# Nanobody variants against gas vesicle synthesis protein GvpO

The target is gas vesicle synthesis protein GvpO from Haloquadratum walsbyi.

Target sequence: MSEENKHEGETETVADTETVEPIGIIEAQECAKTAAEELFDHDFKSVIKAETNDNNEWRAVIELVERRAVPDTQDIIGRYELNLTTTGNVAGYELLERYQRGDMKEEI

Starting nanobody, numbered sequentially along the chain: QVQLQESGGGLVQAGGSLRLSCVASGRTFPLDLMVWFRQAPGKERKFVAAINSRGTLYAESVKGRFTISRDNAKNTVHLQMNSLKPEDTAVYYCHSEDYEVPATYWGKGTQVTVSS

A model of the two together, with the target as the first chain:
Amino acid sequence: MSEENKHEGETETVADTETVEPIGIIEAQECAKTAAEELFDHDFKSVIKAETNDNNEWRAVIELVERRAVPDTQDIIGRYELNLTTTGNVAGYELLERYQRGDMKEEI
Amino acid sequence: QVQLQESGGGLVQAGGSLRLSCVASGRTFPLDLMVWFRQAPGKERKFVAAINSRGTLYAESVKGRFTISRDNAKNTVHLQMNSLKPEDTAVYYCHSEDYEVPATYWGKGTQVTVSS
């Protein structure tokens, strides 16, 4: 009783207040595109996967057009993993694979 | 066929400074994207800083303490590391990608150890 000195009766206090809120999936995709454009001089194609880990850090798999060809089915696509912080800043990246646009690629 | 060679690592006390260098050699010049990564023992390799023709980008953990720069005449990128902390202890790797030939290049790394 006496330990409830300031209770609106909530234990879920300020955990979600003005602190930097973890970004959601829409913003994570936007952050991934922005990061790719800052890092690489390749045309951004798409985000093909975005997921969080147990720490609300983001892993985004993106695709870039790394080399254009004629016909465009011979374009070279680079698939990258981008790691973002909980607020969408770059924490790392890695080239996963390169493939020709005309090839079918499975989801990862 | 680009080779990257890092140098400048060593042992330094917390609060100290080090300057890393990475020299790129080979037919590709200048490489546009130059990146520093670091890897602490038992951890994943993490982004530190990047520089290209459009500017620079820093990891949150190093902003204000580290400065990336380049000397295109010498095909060299530098990482000035100030206010070093024990958490900065890692092997630092130079990394680049070639825009014209989709190839990636990694240096062998240079050890930085920051003692408390």

All structures and binding effects described here are computed predictions, and none has been measured.

## 1. L57->V + P102->F

With L57->V + P102->F, the modelled interface improves. In the binder's CDR3, P102 touches only target R98, whereas F102 also lies against R67 and I76 and hydrogen-bonds to R98 through its backbone. In CDR2, the shorter V57 keeps target E38 but gives up L39 and V90. Binder E97 and T104 also lose their packing on target Y80 and L95, respectively. The ring's wider reach is a plausible source of the gain, although the mutations are not tested separately. Both enter the running best.

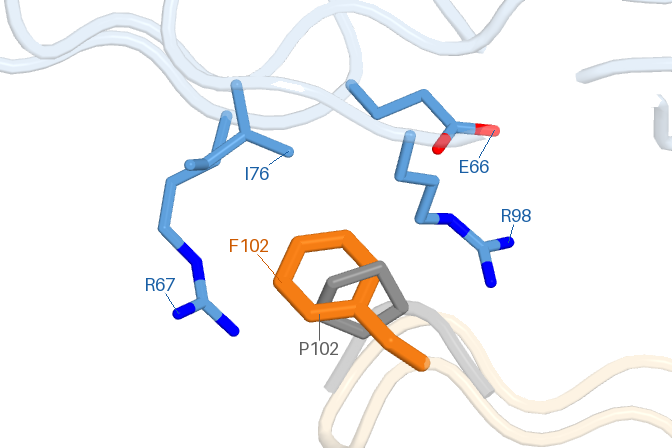
P102->F beside target E66, R67, I76 and R98, with the old side chain in gray, the new one in orange and target residues in blue. Each close-up shows one of several predicted models, with close polar atoms joined by dashes; a bond that most other predictions lack is treated as absent in the text.

## 2. F102->R

F102->R is expected to hurt binding. The arginine retains contact with target I76 and R98, including the backbone hydrogen bond, but places a positive charge near target R67, where the ring had packed. Repulsion probably contributes, and F102 stays.

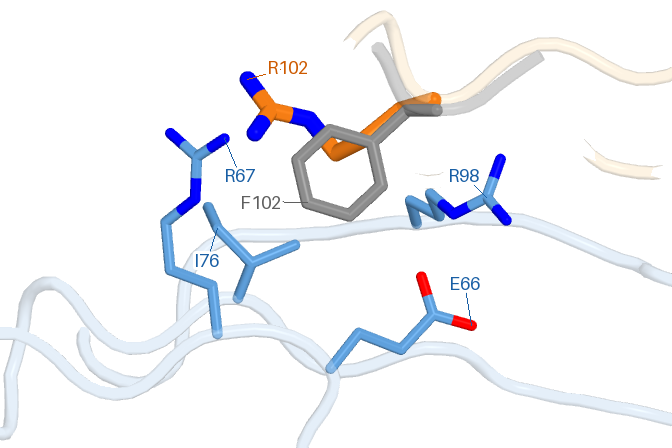
F102->R with target E66, R67, I76 and R98.

## 3. V35->G + F102->G

The modelled interface deteriorates sharply with V35->G + F102->G. Binder V35, in CDR1, only grazes target Y93, and glycine has no steady contact there. G102 keeps the backbone hydrogen bond to target R98 but has no side chain to cover R67, I76 and R98. New contacts from binder L33 and F47 around target Y93 do not compensate. Lost nonpolar surface and a looser backbone could both matter, and neither glycine is kept.

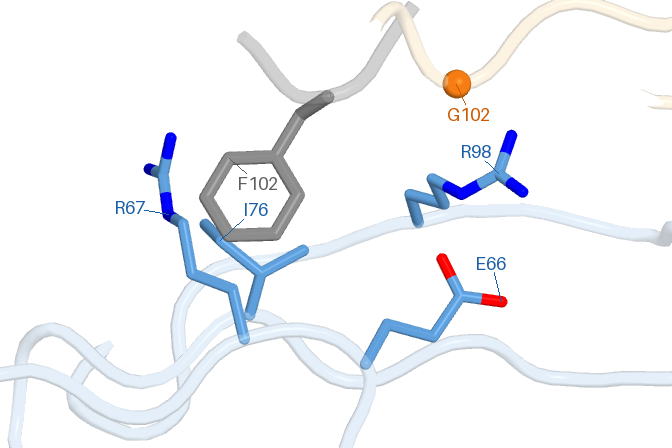
F102->G with target E66, R67, I76 and R98.

## 4. F102->K

F102->K is expected to hurt binding severely. Lysine makes only a faint contact with target R98, losing the hydrogen bond and the packing on R67 and I76. Together with the arginine variant, this suggests that a positive side chain is poorly suited to a patch flanked by target arginines. The running best is unchanged.

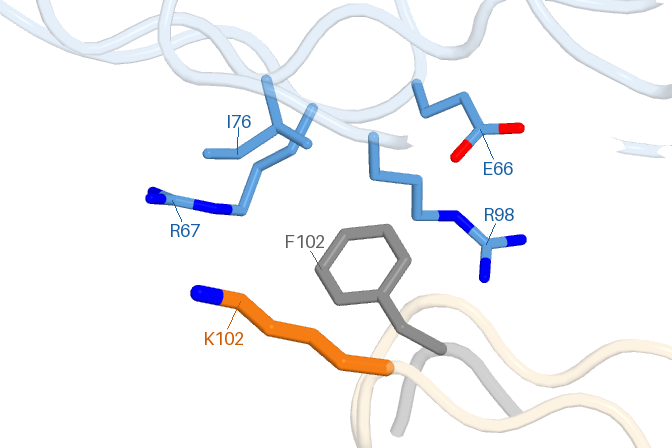
F102->K with target E66, R67, I76 and R98.

## 5. L33->W + Y99->H

Under L33->W + Y99->H, the modelled interface deteriorates greatly. In CDR1, W33 keeps the leucine's contact with target F40, adds Y93 and hydrogen-bonds to the L39 backbone. In CDR3, H99 rests on target H42, as the tyrosine did. Elsewhere, however, binder H95 loses both its hydrogen bond and its packing with target Y93, and F102 loses its backbone bond to target R98. The bulky tryptophan may displace its neighbours, but its effect cannot be separated from that of H99. Both are dropped.

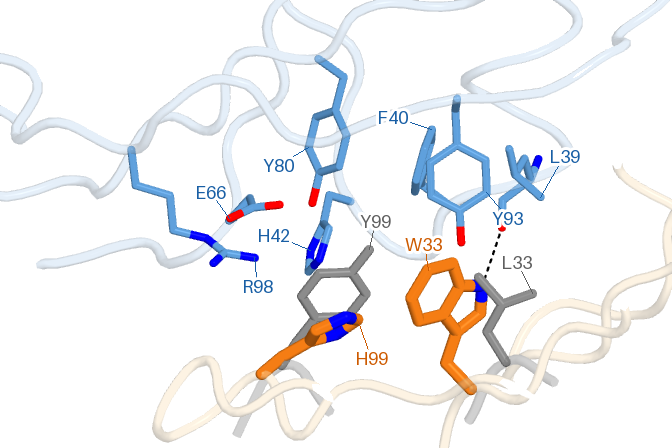
L33->W + Y99->H with target L39, F40, H42, E66, Y80, Y93 and R98.

## 6. V57->F

V57->F is expected to hurt binding. Like valine, the phenylalanine packs only on target E38, so its extra bulk finds no new partner. A large nonpolar ring may sit poorly beside this acidic residue, though the contacts alone do not explain the decline. V57 stays.

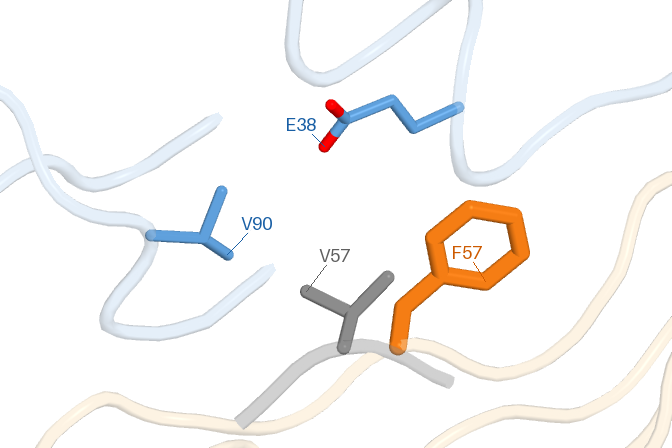
V57->F with target E38 and V90.

## 7. L33->M

L33->M leaves the modelled interface essentially unchanged. Methionine preserves the contact with target F40 and also reaches L39. The site appears to accept either medium-sized hydrophobic side chain, and the running best keeps L33.

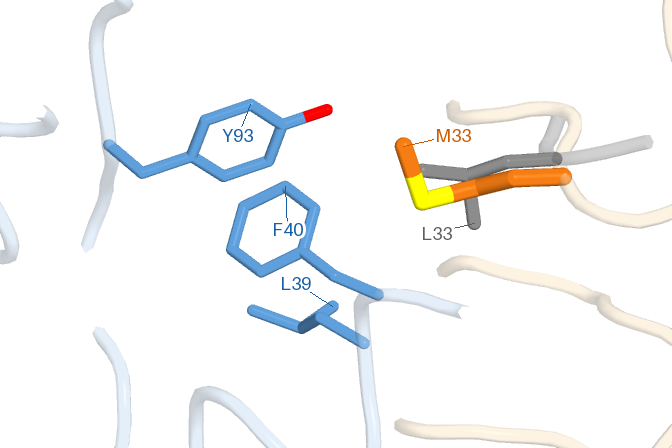
L33->M with target L39, F40 and Y93.

## 8. H95->Y

The modelled interface deteriorates with H95->Y. This CDR3 histidine both packs against target Y93 and hydrogen-bonds to it, while tyrosine preserves only the packing. The missing bond or a poorer fit of the larger ring could account for the result, and H95 is retained.

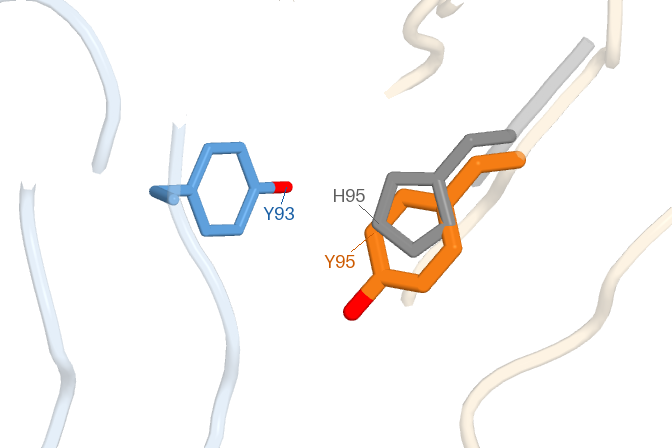
H95->Y with target Y93.

## 9. A50->T

A50->T is expected to hurt binding badly. Binder A50, in CDR2, makes only light contact with target L39, yet the threonine variant yields no reliable bound arrangement, so its contacts cannot be read. There may be too little room for a branched side chain. Alanine stays.

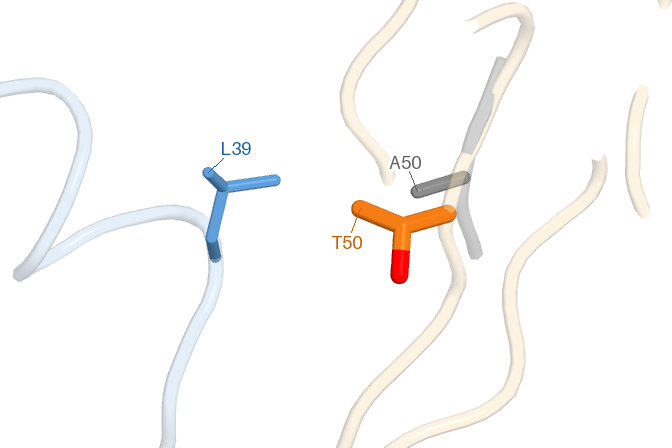
A50->T with target L39.

## 10. E100->Q + F102->A

For E100->Q + F102->A, the modelled interface deteriorates. Binder E100, in CDR3, forms a backbone hydrogen bond with target R67, which Q100 merely brushes. A102 is left with a marginal contact to target R98, without the ring's packing or the backbone bond. Removing a negative charge near arginine and removing nonpolar surface are both plausible costs. Neither mutation is carried forward.

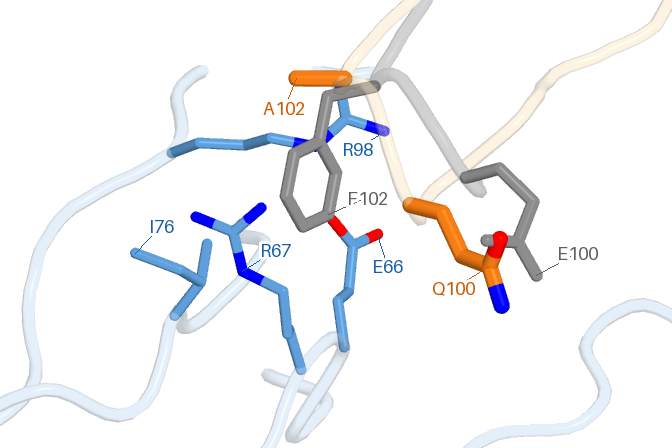
E100->Q + F102->A with target E66, R67, I76 and R98.

## 11. E97->L

E97->L is expected neither to help nor to hurt appreciably. In CDR3, the glutamate's hydrogen bond to target Y80 gives way to leucine packing on F40 and Y80. Polar and nonpolar contacts seem to trade about evenly beside these aromatic residues. E97 remains in the running best.

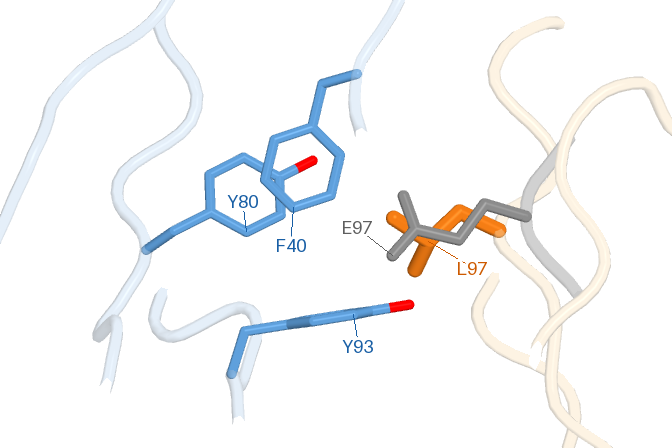
E97->L with target F40, Y80 and Y93.

## 12. F29->D

The modelled interface improves with F29->D. Neither side chain at this CDR1 position touches the target consistently. Elsewhere, binder R54 gains packing on target D41 and Y99 on target R98, while binder E97 loses its hydrogen bond to target Y80. These shifts do not clearly explain the gain, which may be an indirect effect on the loop. D29 joins the running best.

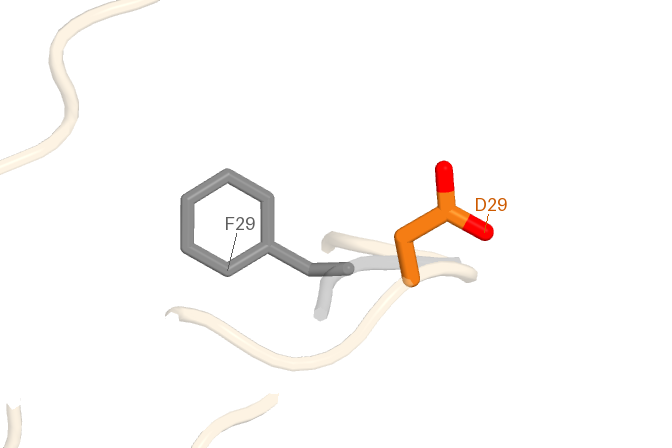
F29->D, with the old binder laid onto the new pose and no target residue close enough to be drawn.

## 13. R54->M + Y99->N

R54->M + Y99->N is expected to hurt binding. Binder R54, in CDR2, hydrogen-bonds to the backbone of target E37, E38 and F40, at and just beyond the end of a helix, and forms a salt bridge with D41. Methionine can supply neither interaction and only packs on D41. N99 stays against target H42 and hydrogen-bonds to it, but loses the tyrosine's packing on E66 and R98 and its bond to Y80. Binder E97 regains target Y80 while coming close to the like-charged E66. Either mutation could be responsible, and both are discarded.

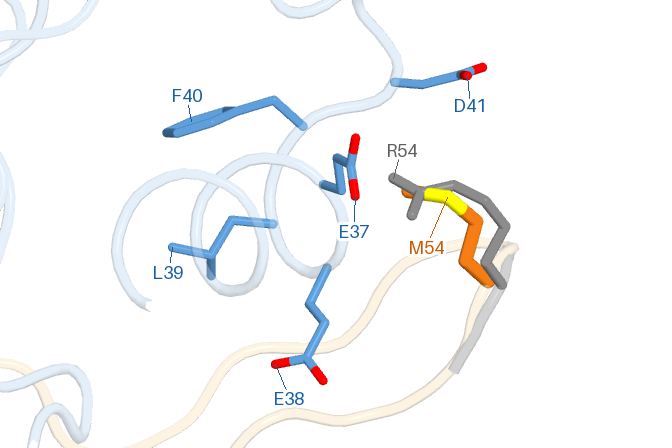
R54->M with target E37, E38, L39, F40 and D41.

## 14. D29->S + F102->L

With D29->S + F102->L, the modelled interface holds about level. S29, like aspartate, has no steady target contact. L102 covers target R67, I76 and R98 as the ring does, and makes a backbone hydrogen bond to R98. Binder Y99 shifts toward target D41 and away from E66, Y80 and R98. Unless the mutations offset each other, position 102 seems to need hydrophobic bulk more than an aromatic ring. The running best keeps D29 and F102.

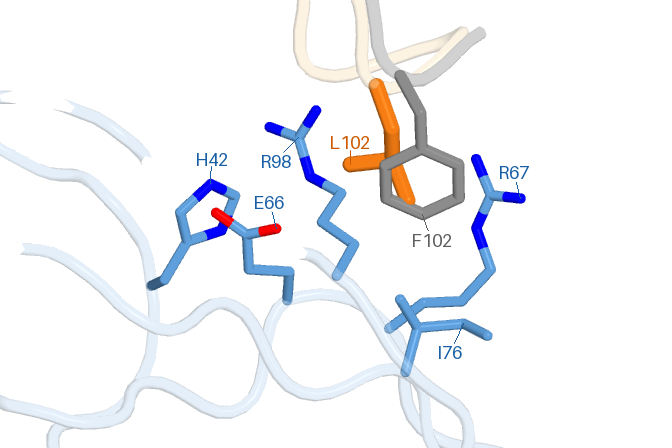
F102->L with target H42, E66, R67, I76 and R98.

## 15. L33->Y + R54->V

L33->Y + R54->V is expected to hurt binding greatly, and the variant has no dependable modelled pose. Valine cannot reproduce the arginine's bonds to the target backbone or its salt bridge with D41, and tyrosine may crowd the site where leucine meets target F40. Both explanations agree with earlier variants, but neither is isolated here. The running best stands.

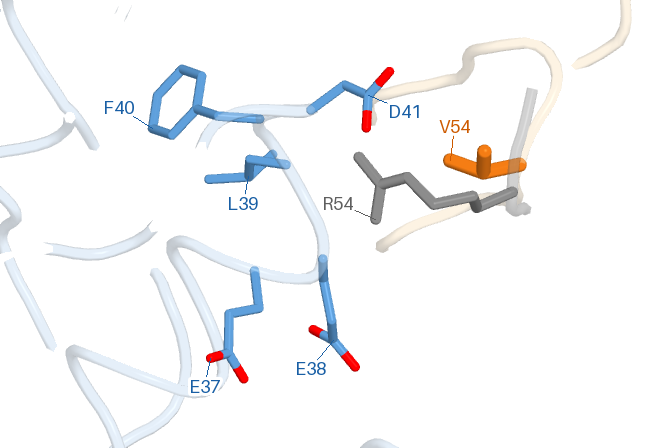
R54->V with target E37, E38, L39, F40 and D41, the variant laid onto the earlier design's pose.

## 16. A50->F

A50->F causes the modelled interface to deteriorate drastically. The alanine's slight contact with target L39 is replaced by no trustworthy pose at all. Since polar threonine and nonpolar phenylalanine fare alike, size is the likelier problem. A50 is kept.

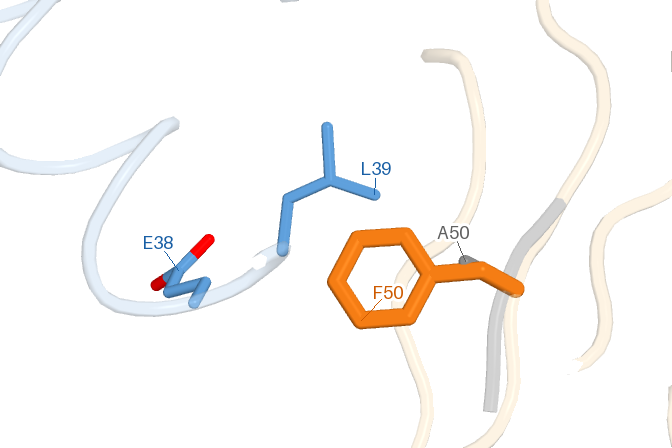
A50->F with target E38 and L39.

## 17. Y99->F + T104->E

Y99->F + T104->E is expected to help binding. Lacking the hydroxyl, F99 loses the hydrogen bond to target Y80; it also leaves R98, keeps H42 and E66, and gains F40. In CDR3, E104 packs on target L95, which threonine only grazed. Binder E97 now bonds to and packs on target Y80, and framework F47 reaches target Y93, although binder H95 loses its hydrogen bond to that tyrosine. Better packing may explain the gain, but neither mutation can be credited alone. Both are carried forward.

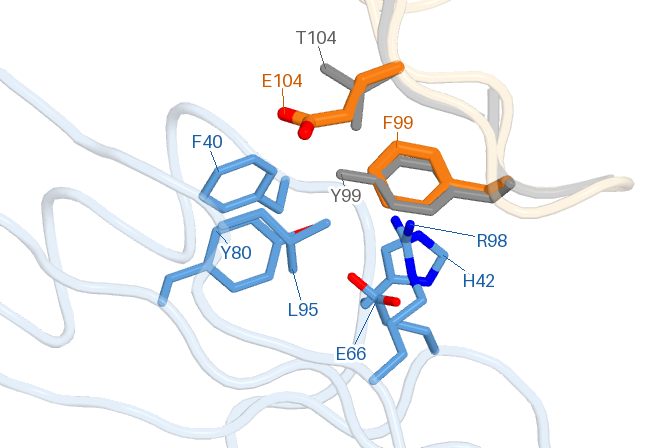
Y99->F + T104->E with target F40, H42, E66, Y80, L95 and R98.

## What the predictions favor

The best design overall carries F29->D + L57->V + Y99->F + P102->F + T104->E. Its interface is modelled with confidence, and it is predicted to bind far better than the starting nanobody.

Final sequence: QVQLQESGGGLVQAGGSLRLSCVASGRTDPLDLMVWFRQAPGKERKFVAAINSRGTVYAESVKGRFTISRDNAKNTVHLQMNSLKPEDTAVYYCHSEDFEVFAEYWGKGTQVTVSS

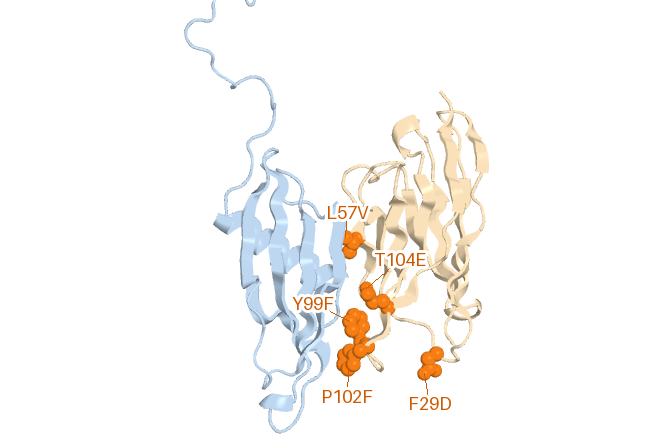
The whole final complex, with the target in pale blue, the binder in pale orange and the side chains that differ from the start as orange spheres.

At the target's E37 to D41 segment, the predictions favor hydrogen-bond donors and a positive charge. Binder N52 and R54 bond to the backbone there, and R54 pairs with D41. Both variants lacking this arginine fare worse, though each carries a second mutation. Nearby, the models prefer alanine at binder position 50, valine over phenylalanine at 57, and leucine or methionine at 33.

Target Y93 is surrounded by binder V35, F37, F47 and H95, with histidine preferred to tyrosine at 95. F47, never varied, also packs on target L39, V90 and A91 and makes a backbone hydrogen bond with A91.

In CDR3, the predictions favor a sizeable hydrophobic residue at 102, phenylalanine or probably leucine, against target R67, I76 and R98. The best design also sets F99 against target F40, H42 and E66, E100 beside R67, and E104 against L95, although these choices are tested only in pairs. Binder position 97 accepts glutamate or leucine beside target Y80, and position 29, away from the target, does better with aspartate than phenylalanine.

The clearest features to avoid, according to the predictions, are a positive charge at binder position 102 and added bulk at 50. Paired mutations also caution against very small residues at 102, large aromatics at 33 and the loss of R54.